# Replacements in a minibinder against a hemerythrin-like protein

The target was a bacterial hemerythrin-like domain-containing protein.

Target sequence: MKRSPFLQPLSREHHAALVLARACERAGRSGNADDVAATCARAMREYAAQIEAHFDLEERHLLPLLQSDAGQALVRRTLAEHRALRTLLDGLRQNDAAALARFGDTLAAHVRFEERELFPAIEAVM

Starting binder sequence: NELKLAALKRQLASLQKKFEGIEKQFAGSEGGSKKTQRALMMALIIFSMQIRAVKQAIKEVEEELAEEAAQ

The two are predicted to dock like this:
Amino acid sequence: MKRSPFLQPLSREHHAALVLARACERAGRSGNADDVAATCARAMREYAAQIEAHFDLEERHLLPLLQSDAGQALVRRTLAEHRALRTLLDGLRQNDAAALARFGDTLAAHVRFEERELFPAIEAVM
Amino acid sequence: NELKLAALKRQLASLQKKFEGIEKQFAGSEGGSKKTQRALMMALIIFSMQIRAVKQAIKEVEEELAEEAAQ
């Protein structure tokens, strides 16, 4: 099924986020300090430029639409994963390879969760 | 240059004011038509993306001006 038109722009941002997530995972496990530092800097730039505002829009305007008990479980998971990614930014600022790998893993899993579970639930109530 | 920065800042202020207006309309659209609610949500998403693009452009111009001042 095709994504509803009002969510398609956010799904395109998910593709970019997934590309970043894979780069973070690879660099964080590379054993190469220069690759880790460069990718931490890239991830922080892309987070500030696009991902932070993407999360803020979801939290302010999409999550409140999900008011059923099942919807609230999705809201709680979304918020928890957003917080986990925000917390990992501290490790990225320190060029921490383990934090970078975990940021990549967590971001990829979060994008899949939003595409597979969160966005269909939003489409069902709109 | 500084003229480009001033123009971008005016554009940002205009977009932010429009975005705030749409936010109020969206909050008030609950219980109204779903067609209206979806249209307002699409506008919120599109304006959010435009605001991000202008903020990035402002940042790039500010970095250029800082580099010029350091030379």

The effect of each replacement was inferred from a model's assessment of the predicted interface, so structures and outcomes alike were computed, not measured.

## Met41 to Ile

Met41, in the binder's second helix, lay against target Phe6, His61 and Leu62. Its replacement by isoleucine was predicted to stabilize the complex greatly. Ile41 kept Phe6 and Leu62 but exchanged His61 for target Met126. A branched, less flexible side chain probably fitted this nonpolar cluster better. The mutant became the current lead.

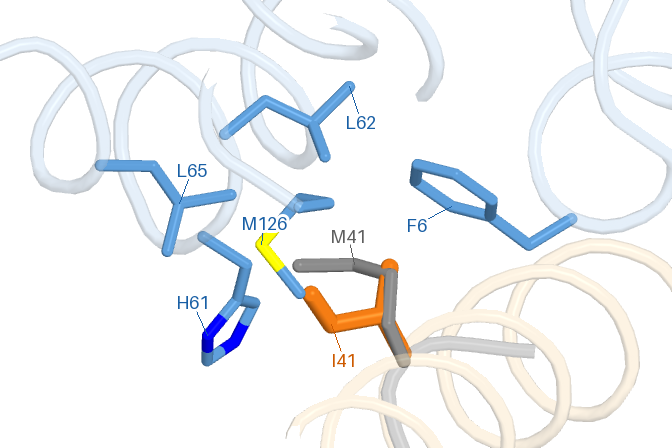
Binder Met41 (gray) to Ile (orange), with target Phe6, His61, Leu62, Leu65 and Met126 (blue). Only one of the repeated predictions is pictured each time, with dashes for its possible hydrogen bonds; the description keeps to bonds found in a majority of the models.

## Ile41 to Trp

The binder's new Ile41, touching target Phe6, Leu62 and Met126, was changed to tryptophan. By the model, this mutant was far less likely to bind. No reliable binding arrangement emerged, perhaps because the indole ring was too bulky for the cluster. Isoleucine was retained.

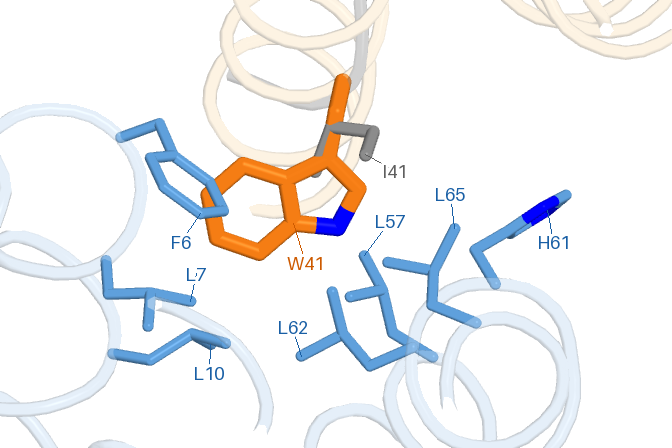
Binder Ile41 to Trp, laid onto the earlier pose, with target Phe6, Leu10, Leu57, His61 and Leu62.

## Ile45 to Arg

One helical turn along, binder Ile45 rested on target Pro9, Leu10 and Leu57. Arginine in its place was predicted to be severely damaging. The model could not place the mutant with confidence, plausibly because burying a charge among nonpolar side chains is costly.

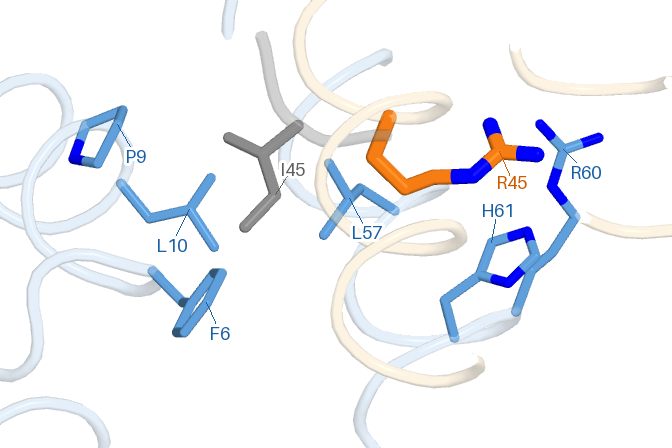
Binder Ile45 to Arg, with target Pro9, Leu10, Leu57 and Arg60.

## Gln37 to Val

Valine replaced Gln37, a second-helix binder residue that only grazed target Met126. The predicted effect was negative. Val37 made marginal contact with target Leu65 and Met126, while binder Met49 lost its packing against target Glu13. Valine's low helix propensity may have cost more than those light contacts returned.

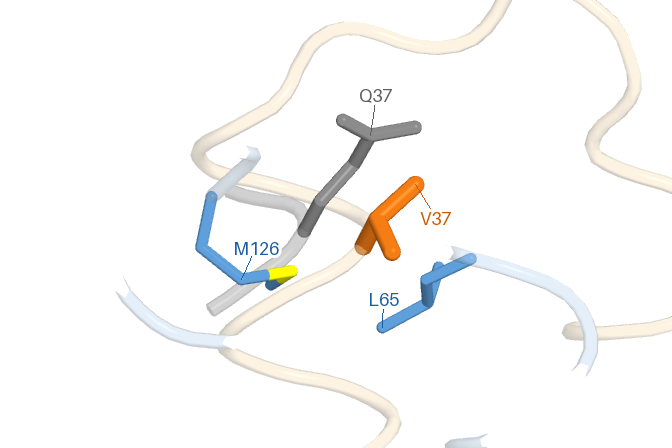
Binder Gln37 to Val, with target Leu65 and Met126.

## Glu23 to Tyr

From the binder's first helix, Glu23 formed a salt bridge with target Arg60 and both hydrogen-bonded to and leaned on target His61. Changing it to tyrosine was expected to reduce affinity sharply. The binder's placement became uncertain. A neutral ring cannot form the salt bridge, which suggested that the charge pair helped to position the binder.

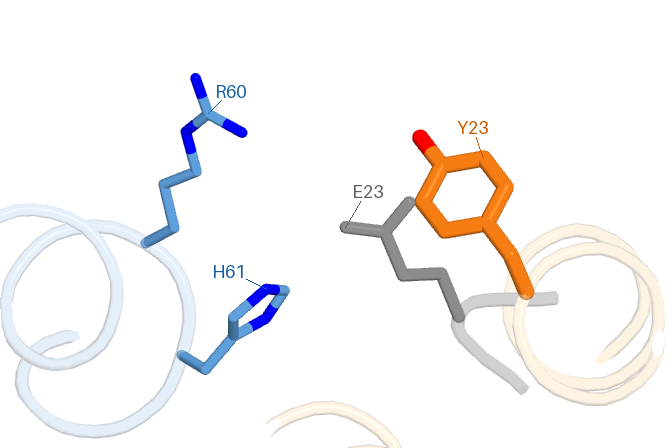
Binder Glu23 to Tyr, with target Arg60 and His61.

## Phe26 to Tyr

Binder Phe26, also in the first helix, brushed target His61 and Leu65. With tyrosine there, the model judged binding less likely. The same faint contacts remained, although binder Arg52 no longer lay against target Gln50. The local contacts did not explain the cost of the added hydroxyl.

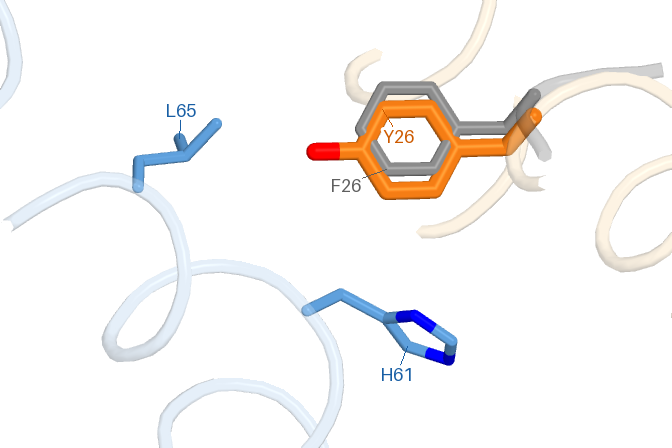
Binder Phe26 to Tyr, with target His61 and Leu65.

## Met42 to Val

Met42, in the binder's second helix, sat against target Phe6 and was replaced by valine. This was predicted to destabilize the complex. Val42 still met Phe6, but a short, beta-branched side chain may have covered it less well and suited the helix poorly.

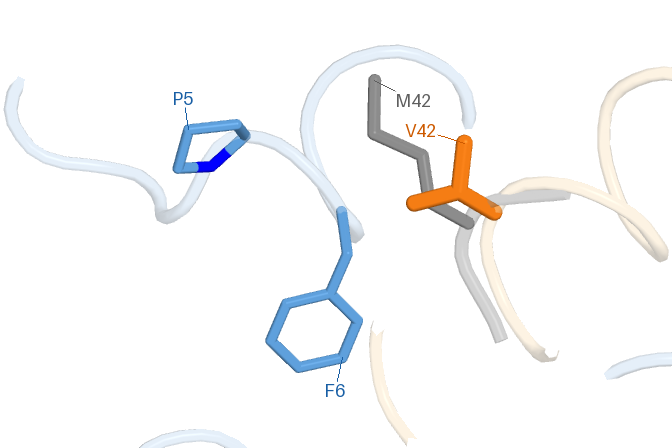
Binder Met42 to Val, with target Pro5 and Phe6.

## Ile45 to Phe

Phenylalanine took the place of binder Ile45, which contacted target Pro9, Leu10 and Leu57. The replacement was expected to reduce affinity. The binder shifted, and the ring left Pro9 to touch target Phe6, Leu7, Leu10, Leu57, His61, Leu62 and Met126. Binder Phe19, Ile41 and Met42 also gained contacts, but Glu23 lost its links to target Arg60 and His61. Accommodating the ring apparently sacrificed polar interactions worth more than the added packing.

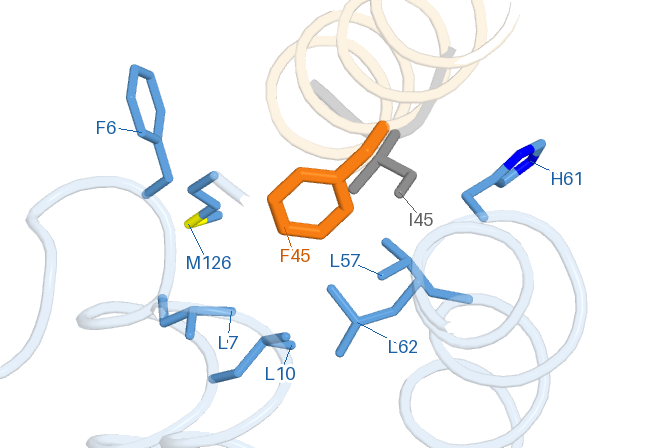
Binder Ile45 to Phe, the old binder laid onto the new pose, with target Phe6, Leu7, Leu10, Leu57, His61, Leu62 and Met126.

## Phe19 to Thr

Phe19, in the binder's first helix, had no consistent contact with the target. Threonine there was predicted to be damaging. Thr19 had none either, so contacts offered no explanation; the aromatic ring may have supported the binder's own fold.

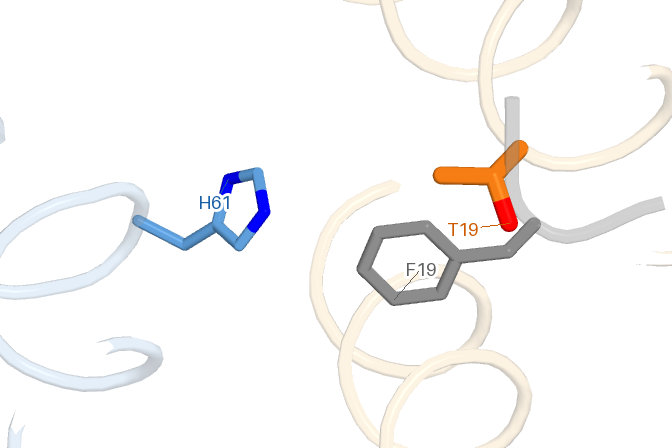
Binder Phe19 to Thr, with target His61.

## Met42 to Leu

Binder Met42, the neighbor of target Phe6, was changed to leucine. The predicted effect was positive. Leu42 held on to Phe6 and also reached target Pro9. Longer than valine and less flexible than methionine, leucine probably bridged the two rings more effectively. This mutant, carrying Ile41 and Leu42, became the current lead.

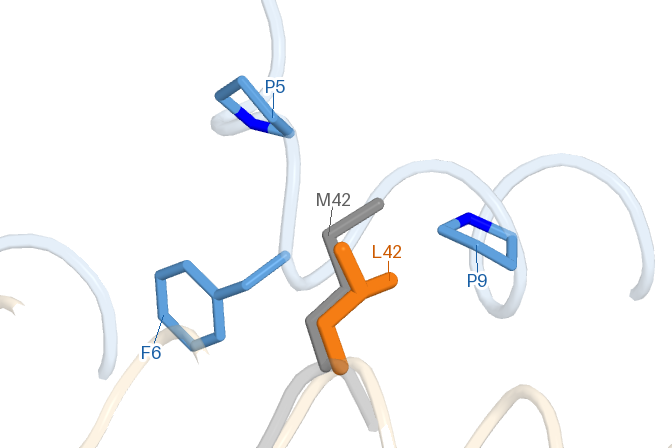
Binder Met42 to Leu, with target Pro5, Phe6 and Pro9.

## Leu44 to Asn

Asparagine replaced Leu44, which pressed against target His61 from the binder's second helix. The model rated this mutant much less likely to bind and found no dependable orientation for it. A shorter, polar side chain presumably gave up the nonpolar cover on the histidine ring, and may also have weakened the helix.

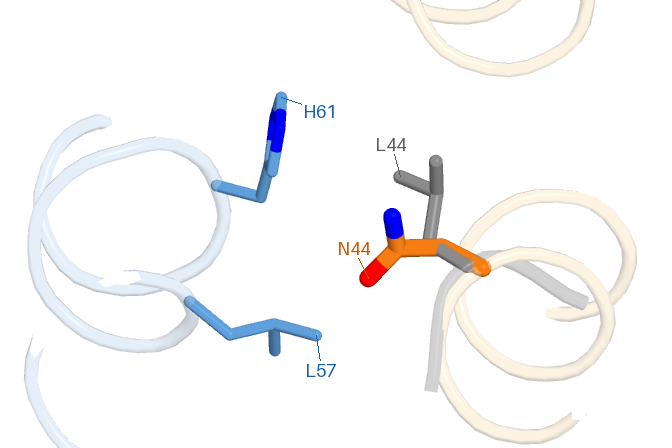
Binder Leu44 to Asn, laid onto the earlier pose, with target Leu57 and His61.

## Ser48 to Phe

Ser48, in the binder's second helix, made only glancing contact with target Ala53 and Leu57. Phenylalanine at this position was predicted to destabilize the complex severely. No trustworthy structure of the complex resulted. The small serine probably occupied a narrow gap with no room for a ring.

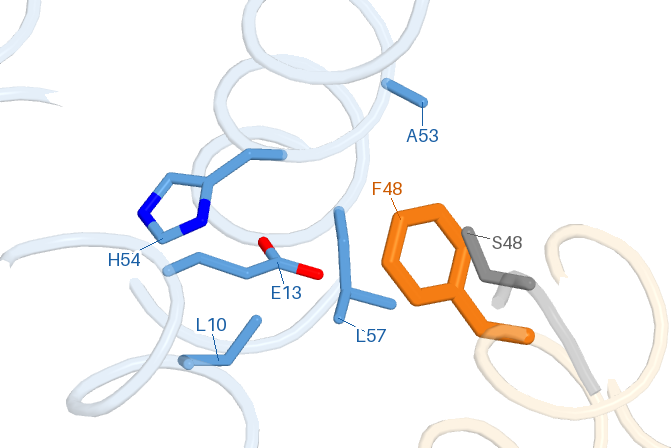
Binder Ser48 to Phe, with target Leu10, Glu13, Ala53, His54 and Leu57.

## Arg38 to Leu

Arg38, in the binder's second helix, lay along target Phe6 and Met126 and hydrogen-bonded to the Met126 backbone. Its replacement by leucine had a strongly negative predicted effect, and the model could not settle on a binding mode. Leucine lacks arginine's reach and side-chain hydrogen-bond donors, both of which likely helped to hold the end of the target chain.

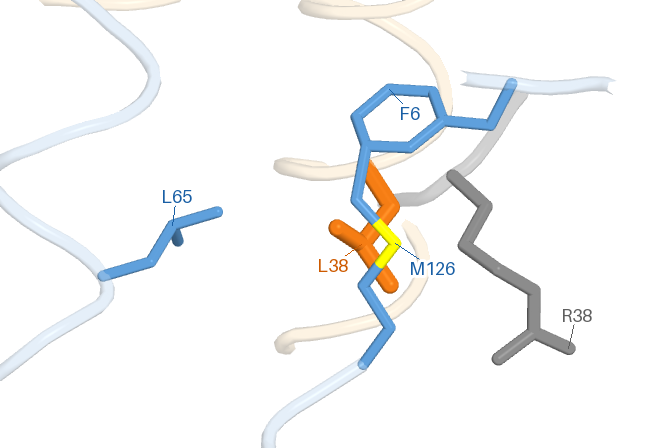
Binder Arg38 to Leu, with target Phe6, Leu65 and Met126.

## Met49 to Gln

Glutamine replaced Met49, a second-helix binder residue resting on target Pro9 and Glu13. The change was expected to enhance affinity. Gln49 hydrogen-bonded to Glu13 and to the Pro9 backbone, and binder Arg52 gained a hydrogen bond to target Gln50. An amide of similar length to methionine seemed to suit this polar edge better. Gln49 joined Ile41 and Leu42 in the current lead.

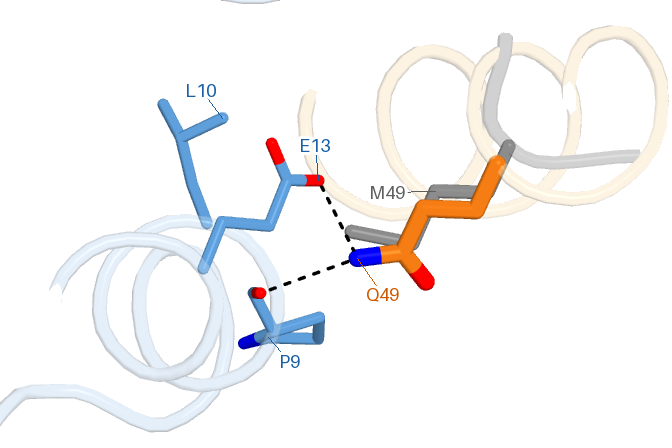
Binder Met49 to Gln, with target Pro9, Leu10 and Glu13.

## Leu44 to Gln

Binder Leu44, in contact with target His61, was next changed to glutamine. This was predicted to be highly damaging, and the binder could not be positioned reliably. Glutamine suits helices better than asparagine does, so the two mutants together pointed to lost nonpolar packing as the likelier cause.

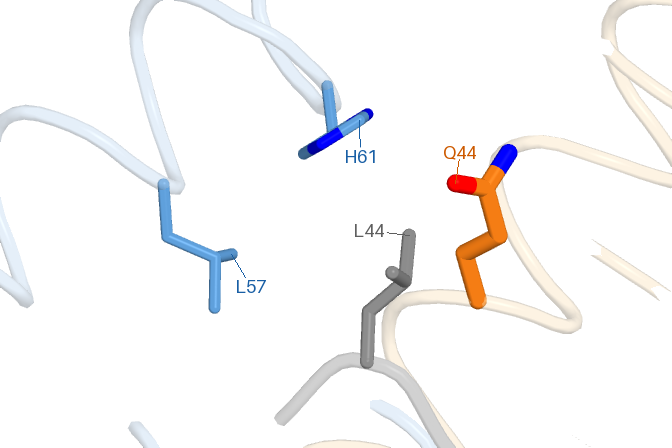
Binder Leu44 to Gln, with target Leu57 and His61.

## Ile45 to Trp

Tryptophan replaced binder Ile45 over target Pro9, Leu10 and Leu57. A large reduction in affinity was predicted. Trp45 kept Pro9 and Leu10 and hydrogen-bonded to target Glu13, but lost Leu57. Binder Ile46 also parted from Pro9, and Gln49 lost its hydrogen bonds to Pro9 and Glu13. The bulky indole probably pushed these neighbors away from their partners, and the current lead was kept.

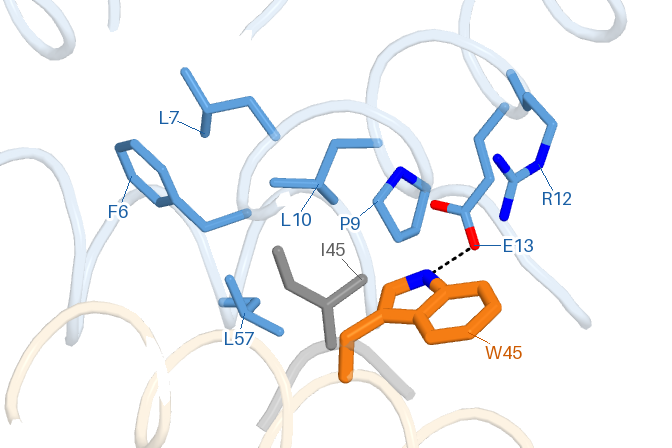
Binder Ile45 to Trp, with target Pro9, Leu10, Glu13 and Leu57.

## Met41 to Ile, Met42 to Leu and Met49 to Gln together

The best design combined these three replacements. By the model, it was far more likely to bind than the starting binder, and its interface was predicted with confidence.

Final binder sequence: NELKLAALKRQLASLQKKFEGIEKQFAGSEGGSKKTQRALILALIIFSQQIRAVKQAIKEVEEELAEEAAQ

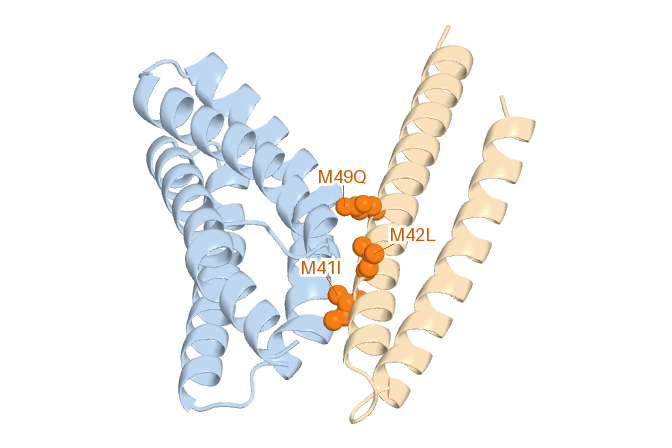
The final complex, with the target pale blue, the binder pale orange, and binder Ile41, Leu42 and Gln49 as orange spheres.

The predictions favored a binder helix with medium-sized aliphatic side chains at its center: Ile41 against target Phe6, Leu62 and Met126; Leu42 across target Phe6 and Pro9; Leu44 on target His61; and Ile45 over target Pro9, Leu10 and Leu57.

Around this core, they favored matched polar partners. Binder Glu23 paired with target Arg60 and His61, binder Arg38 with the target's Met126 backbone, and binder Gln49 with target Glu13 and the Pro9 backbone. Binder Arg52, which was never varied, added a salt bridge to target Glu13 and hydrogen bonding to Gln50.

In the binder, the predictions disfavored the aromatic rings tried at positions 41, 45 and 48, a positive charge at 45, amides at 44, and loss of the charged side chains at 23 and 38. Smaller penalties accompanied valine at 37 or 42 and replacement of Phe19 or Phe26. Extra contacts were not predicted to help when they came at the expense of the surrounding polar interactions.